Side-chain substitutions in a minibinder for an acyl-CoA thioester hydrolase

The target is an acyl-CoA thioester hydrolase from Cyanophyceae, the cyanobacteria. The site is built around an exposed beta strand, with neighboring strands, loops and a helix supplying a mix of hydrophobic and charged side chains.

The target sequence is: MRLEPDTLSEPLIWFEYPIRVQPHHTDYGGVVWHGTYITWMESARVESLIAADTSLNRLVELGYDLPVVALEIRYRQPLRLGMQATVKTRLEPLNGIRLNWLYEIASNDPLPQLYLTAKVTLVTVNTAHRQVVRQMPSEVSEIIHQVVRYFNPKVSRISE

The starting design is a 67-residue minibinder: SPFVAVNHINPDGEPVFVMFNPEAADELDLRNFLYEDLTGEARAEFVRKAREADPAMADLAEEILRQ

The predicted pose of the binder on its target:
């Protein structure tokens, strides 16, 4: 029996955001500190919305925001001053109201070394009342599903 | 911010940073966080930090961990 996307042999879609470690990203030992990783991951996520033909600004204009409610970072190897790497991110298929973003940061070598993995969970909030949106208006749902489809396209049927 | 953040070493020896914000989380989310993202000593550290920021969440976390 085949399971989910792996059984359909489709590769996962990731958005890639290149980074270069600058002095202000590091501590006195030249090692990237955790706040820098969070900033890079946020930048990659925001840029991925543009790649999915939308933007965070469109949600903001409608009166909504995407705050982080949980985050886990697992450090595999430190990044150091002068290194270049790639932040990879993708949005998993929806699980209720939660937007689960996955991250990997890896070297650009032909045999990449993994620096870290992370999972960031966001929810949609109405900015006027700072209330979590549990039943999304159609305009918000449309934007979110556009991003979900970008990362999780369905296999096209030949007869369709 | 109501975020509670913990640094710990997981059983595989990897440094892990976690943050949790209860504003958009229910008891199941907290239970999954405590059991899947934290281990041993990190759970106690989480409760200590939560006690300072959100005593009600700290109480709930202790109840979940007693189970």
């Amino acid at each position: 029996m085949r399971l989910e996307p792996d059984t359909l042999s489709e590769p996962l879609i990731w958005f890639e955001y290149p980074i270069r470690v600058q002095p202000h990203h590091t501590d006195y030992g030249g090692v990237v500190w955790h706040g820098t990783y969070i900033t890079w991951m946020e930048s990659a996520r925001v840029e991925s919305l543009i790649a999915a033909d939308t933007s965070l600004n469109r949600l903001v204009e409608l009166g909504y925001d995407l705050p982080v409610v949980a985050l886990e970072i697992r450090y595999r190897q430190p990044l150091r001053l002068g290194m270049q790497a790639t932040v990879k991110t993708r949005l998993e298929p929806l699980n209720g109201i939660r937007l689960n973003w996955l991250y990997e940061i890896a070297s650009n070598d032909p045999l990449p070394q993994l620096y870290l993995t992370a999972k960031v969970t966001l929810v949609t909030v109405n900015t006027a009342h700072r209330q979590v949106v549990r039943q999304m208006p159609s305009e918000v749902s449309e934007i979110i599903h556009q991003v979900v489809r970008y990362f999780n396209p369905k296999v096209s049927r030949i007869s369709e | 911010s109501p975020f509670v953040a913990v640094n710990h070493i997981n059983p595989d020896g990897e440094p892990v940073f976690v943050m949790f914000n209860p504003e958009a989380a229910d008891e199941l989310d907290l239970r999954n966080f405590l059991y899947e993202d934290l281990t041993g000593e990190a759970r106690a550290e989480f409760v200590r930090k939560a006690r300072e920021a959100d005593p009600a969440m700290a109480d709930l976390a202790e109840e979940i961990l007693r189970q």

All structures and effects described here come from computation, with nothing measured in the lab.

The binder's second strand pairs with the target's exposed strand. Binder residues Pro15, Phe17, Met19 and Asn21 form backbone hydrogen bonds with target residues Tyr75, Ile73, Leu71 and Val69, respectively. Each variant below changes the binder and is compared with the reference, the best design so far, which is initially the starting design.

Phe20Tyr has a strongly negative predicted effect. Phe20, on the pairing strand, only grazes the target's Val69 and Ala70, yet with tyrosine the binder can no longer be placed with confidence. Such light contacts do not explain why one added hydroxyl costs so much.

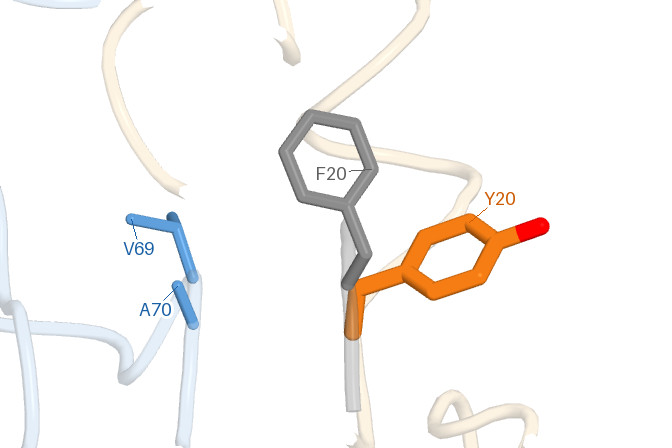
Phe20Tyr beside Val69 and Ala70, with the old side chain in gray, the new one in orange and the target residues in blue. In every panel, a dashed line is a polar contact in that particular model; some don't hold up in repeat predictions, and the text doesn't count them.

For Asn21Leu, the predicted effect is also strongly negative. Asn21 rests against the target's Val69 and pairs with its backbone, while the variant has no reliable docking arrangement. Leucine could make the same backbone bond, so the polar side chain may help shape the end of the strand.

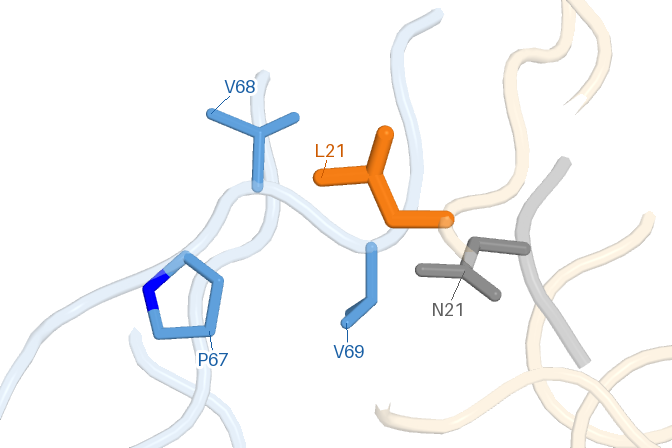
Asn21Leu with target residues Pro67, Val68 and Val69.

Phe17Tyr + Asp26Thr + Asp29Glu gives a large negative predicted effect. In the reference, Phe17 lies against the target's His34, Leu71 and Ile73, Asp26 brushes the target's Arg98, and Asp29 forms a salt bridge with that arginine. The variant's placement is too uncertain to read contacts from, and no single substitution can be blamed.

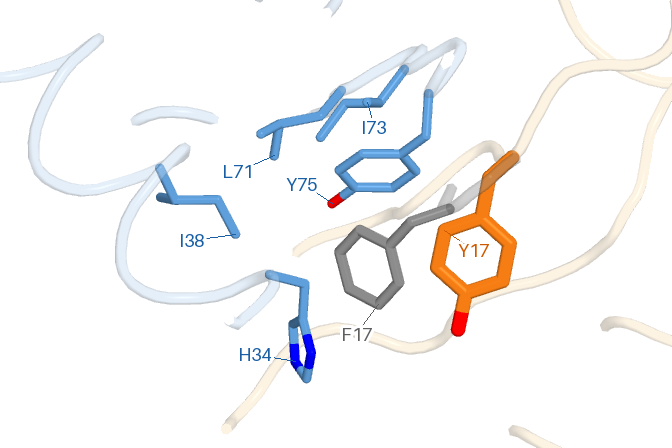
Phe17Tyr among target residues His34, Ile38, Leu71, Ile73 and Tyr75.

With Phe17Leu + Leu28Glu + Asp37Ala, the predicted effect is strongly positive, and this variant becomes the reference. Leu17 keeps the backbone bond and the contacts with the target's His34 and Ile73, though it loses Leu71. On the binder's first helix, Leu28 has no lasting partner, whereas Glu28 forms a salt bridge with the target's Arg98. Ala37 removes a negative charge from beside the target's Glu72, plausibly easing repulsion. The three arrive together, so their shares of the gain are unknown.

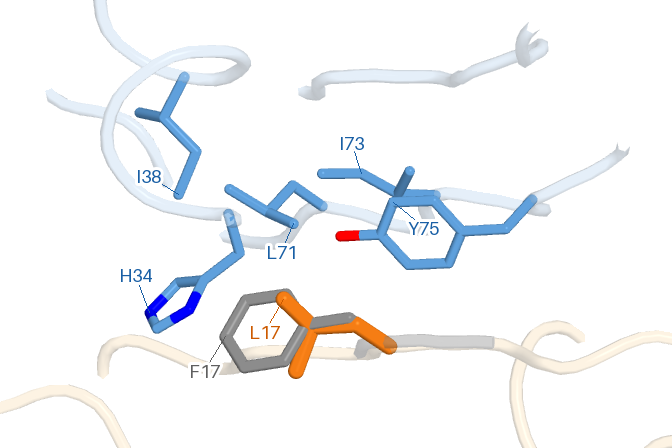
Phe17Leu among target residues His34, Ile38, Leu71, Ile73 and Tyr75.

Leu17Ile is predicted to have a strongly negative effect. The backbone bond survives, but the side chain trades the target's His34 and Ile73 for Tyr75. Farther off, the target's Arg98 loses its salt bridge with binder Asp26 and its packing with Glu28, which gains a bridge to the target's Arg134. Isoleucine is the same size as leucine but branches closer to the backbone, which suggests that shape matters here.

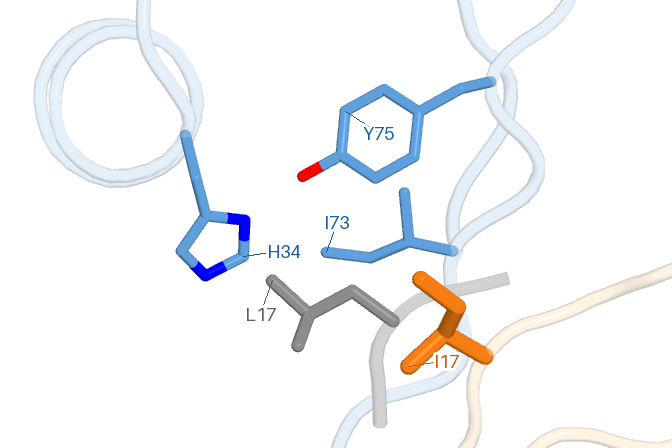
Leu17Ile with target residues His34, Ile73 and Tyr75.

Asn10Tyr, on the binder's first strand, has a large negative predicted effect. Asn10 hardly reaches the target's Arg74, while tyrosine lies against it and hydrogen bonds to the target's Glu72. Meanwhile, binder Val16 loses its contact with Glu72. The ring may be making its new contacts at the expense of the pairing strand's fit.

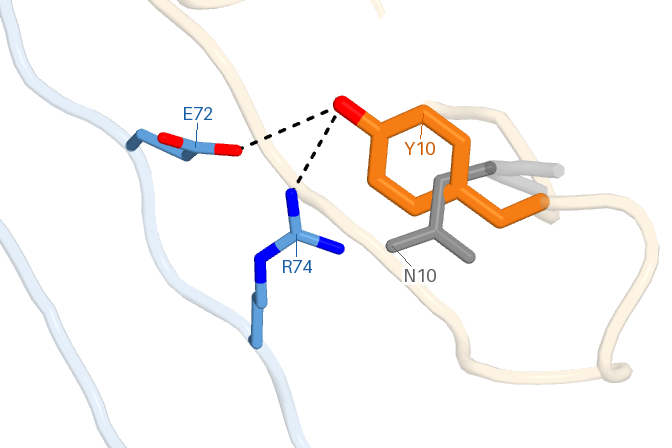
Asn10Tyr beside target residues Glu72 and Arg74.

The predicted effect of Met19Ala is negative. Both residues pair with the backbone of the target's Leu71 and sit against it, so the partners are unchanged. A likely explanation is that alanine's lone methyl group covers less of that surface than a longer side chain does.

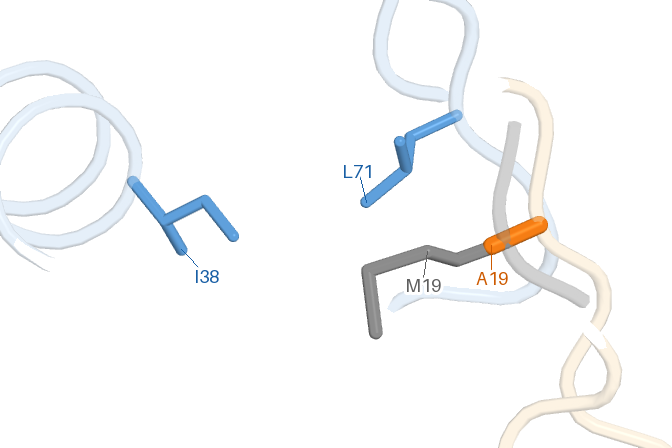
Met19Ala near target residues Ile38 and Leu71.

Ala50Leu has a positive predicted effect and is carried forward. This position is on the binder's second helix, where neither residue is in consistent contact with the target. Leucine might improve the binder's internal packing, but the interface offers no explanation.

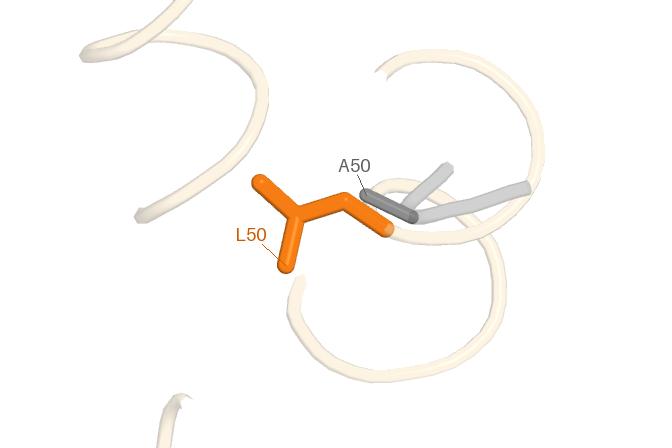
Ala50Leu, with no target residue close enough to be drawn.

For Ala24Leu, the predicted effect is positive, and it too joins the reference. In the loop after the pairing strand, alanine touches the target's Pro67, and leucine reaches Val132 as well. The added hydrophobic contact appears to outweigh two losses: binder Leu17's packing against the target's Ile73, and a hydrogen bond from binder Asn21 to the backbone of the target's Val68.

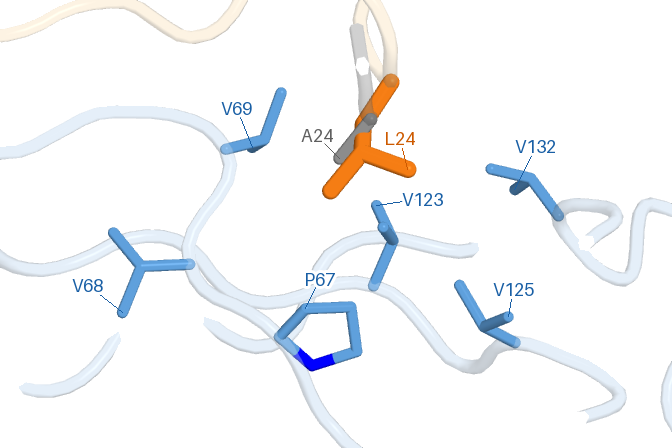
Ala24Leu with target residues including Pro67, Val123, Val125 and Val132.

Ala37Met is roughly neutral in its predicted effect, so alanine stays. Alanine touches the target's Glu72, and methionine extends to Leu71 and Lys119 too. The extra contact may only just repay the cost of holding a flexible side chain still.

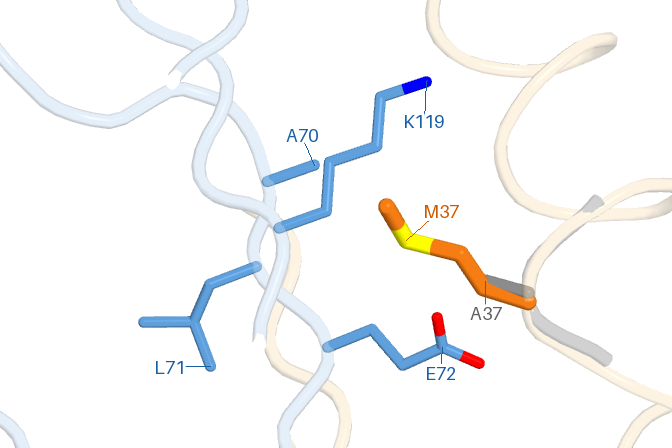
Ala37Met with target residues Ala70, Leu71, Glu72 and Lys119.

Met19Leu + Asp29Tyr + Glu36Lys produces a negative predicted effect. Leu19 keeps methionine's contacts with the target's Leu71. Tyr29 gives up the salt bridge to the target's Arg98, instead lying across Val69, Ala70, Arg98 and Thr121 and hydrogen bonding to the last. Glu36 bridges to the target's Lys119, whereas Lys36 finds no steady partner. Binder Leu24 also shifts from the target's Val132 to Val123, and Glu28 loses its packing with Arg98. Removing acids that face basic residues is a plausible cause, though no substitution is tested alone.

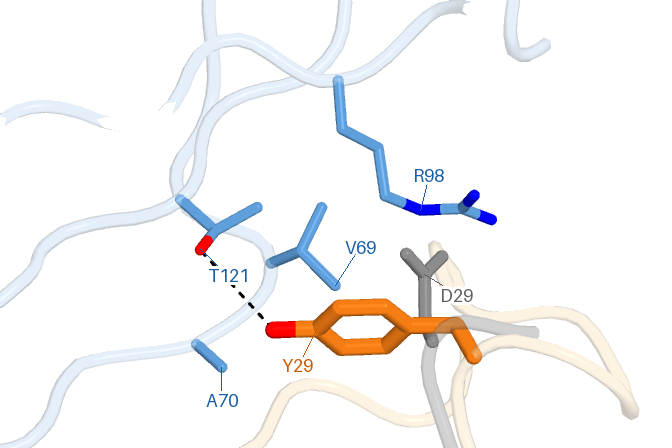
Asp29Tyr with target residues Val69, Ala70, Arg98 and Thr121.

Glu28Gln has essentially no predicted effect, and the reference stands. Glutamine still leans on the target's Arg98 but cannot form the salt bridge. That bridge seems dispensable, perhaps because binder Asp26 and Asp29 already pair with the same arginine.

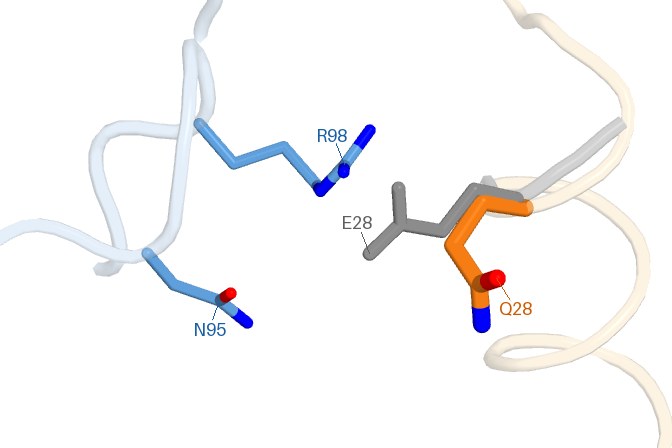
Glu28Gln beside target residues Asn95 and Arg98.

With Glu28Met, the predicted effect is again about neutral, and glutamate is retained. Methionine likewise keeps contact with the target's Arg98 without a charge. A long side chain lying along the arginine appears to be enough, whether polar or not.

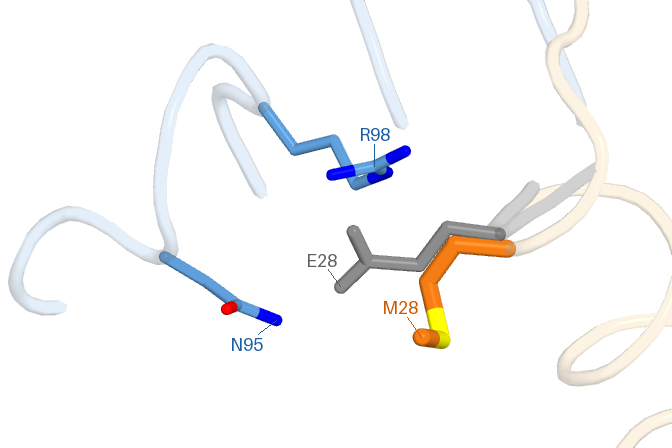
Glu28Met beside target residues Asn95 and Arg98.

Val18Ser + Met19Glu + Glu36Asp has a near-neutral predicted effect and is not adopted. Val18 sits against the target's Glu72, while serine only skims it and Leu71. Glu19 preserves both the backbone bond and the packing with Leu71, and the shorter Asp36 loses the bridge to the target's Lys119, just grazing Glu72 and Arg74. These positions seem to allow some latitude, although gains and losses could be canceling out.

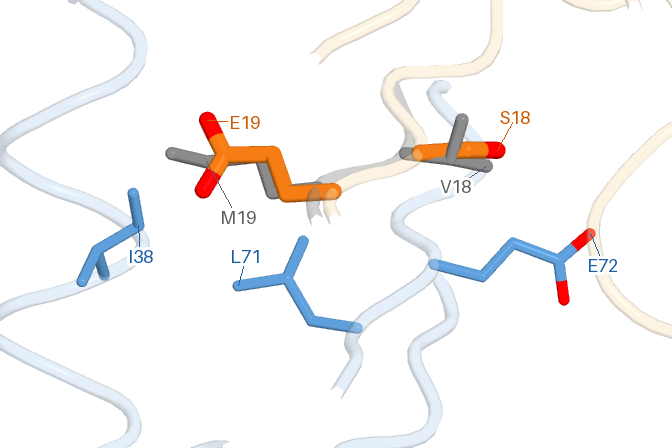
Met19Glu and Val18Ser with target residues Ile38, Leu71 and Glu72.

The predicted effect of Asn10Phe + Ala25Leu + Asp26Thr is strongly negative. In the reference, Asn10 and Ala25 lightly touch the target's Arg74 and Val69, respectively, and Asp26 bridges to its Arg98 and Arg134. The variant yields no trustworthy model of the complex. The lost charge, the added bulk or both could be responsible.

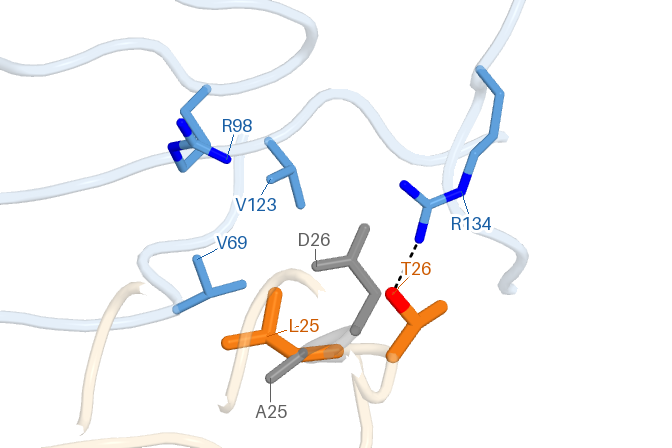
Asp26Thr and Ala25Leu with target residues Val69, Arg98, Val123 and Arg134.

Ala25Tyr carries a large negative predicted effect. Like alanine, tyrosine makes only glancing contact with the target's Val69, and it also brushes Arg134, while binder Leu17 regains its packing with the target's Ile73. These changes do not account for the drop, though the loop may simply accommodate a large ring poorly.

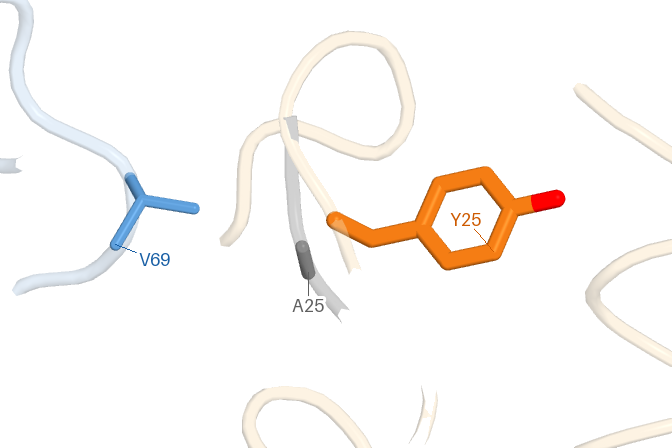
Ala25Tyr beside target residue Val69.

Pro11Gly has little predicted effect either way, so proline stays. Neither residue holds a contact with the target from this loop between the binder's strands, and the added flexibility seems to be tolerated.

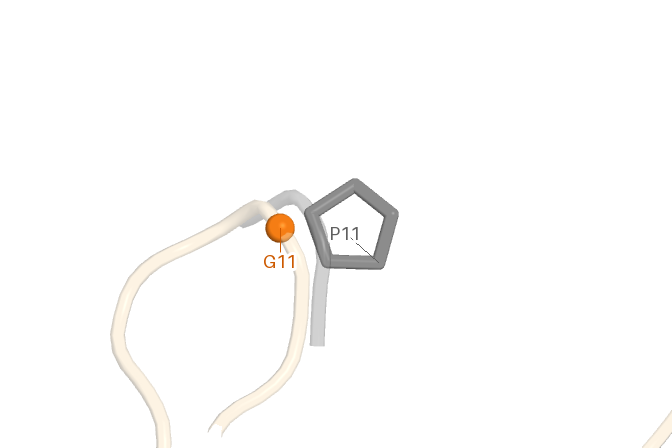
Pro11Gly, with no target residue near enough to be shown.

The best design overall carries Phe17Leu + Ala24Leu + Leu28Glu + Asp37Ala + Ala50Leu. Their combined predicted effect relative to the start is strongly positive, and the interface is modeled with confidence.

Its sequence is: SPFVAVNHINPDGEPVLVMFNPELADEEDLRNFLYEALTGEARAEFVRKLREADPAMADLAEEILRQ

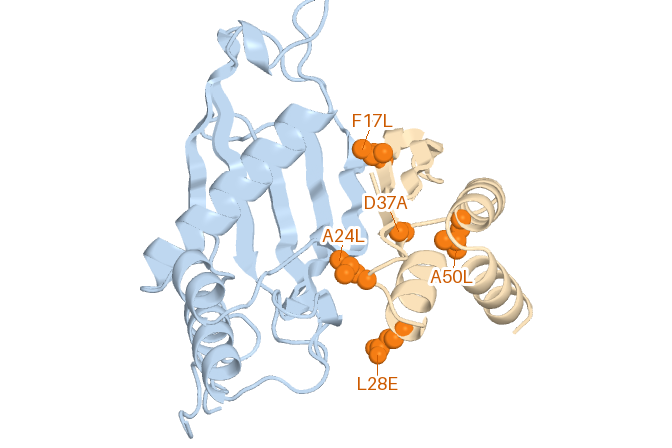
The final complex, with the target in pale blue, the binder in pale orange and the side chains that differ from the start as orange spheres.

Against this target, the predictions favor a binder that pairs with the exposed strand through positions 15, 17, 19 and 21. The best design has leucine at 17, against the target's His34, where isoleucine fares far worse. Position 19 seems to want more reach than alanine offers, without having to be hydrophobic, and Phe20 and Asn21 are best left alone. Leucine is favored over alanine at 24, where it meets the target's Pro67 and Val132, and at 50, away from the interface.

Around that strand, the favored design answers the target's basic residues with acids: binder Glu14 faces Arg76, Asp26 faces Arg98 and Arg134, Asp29 faces Arg98, and Glu36 faces Lys119. Not every bridge appears necessary, and position 28 does about as well with a long uncharged side chain. At 37, beside the target's Glu72, an uncharged residue looks suitable, whether alanine or methionine. The predictions argue against bulky rings at binder positions 10 and 25 and, more tentatively, against trading the acids at 26 and 29 for uncharged residues.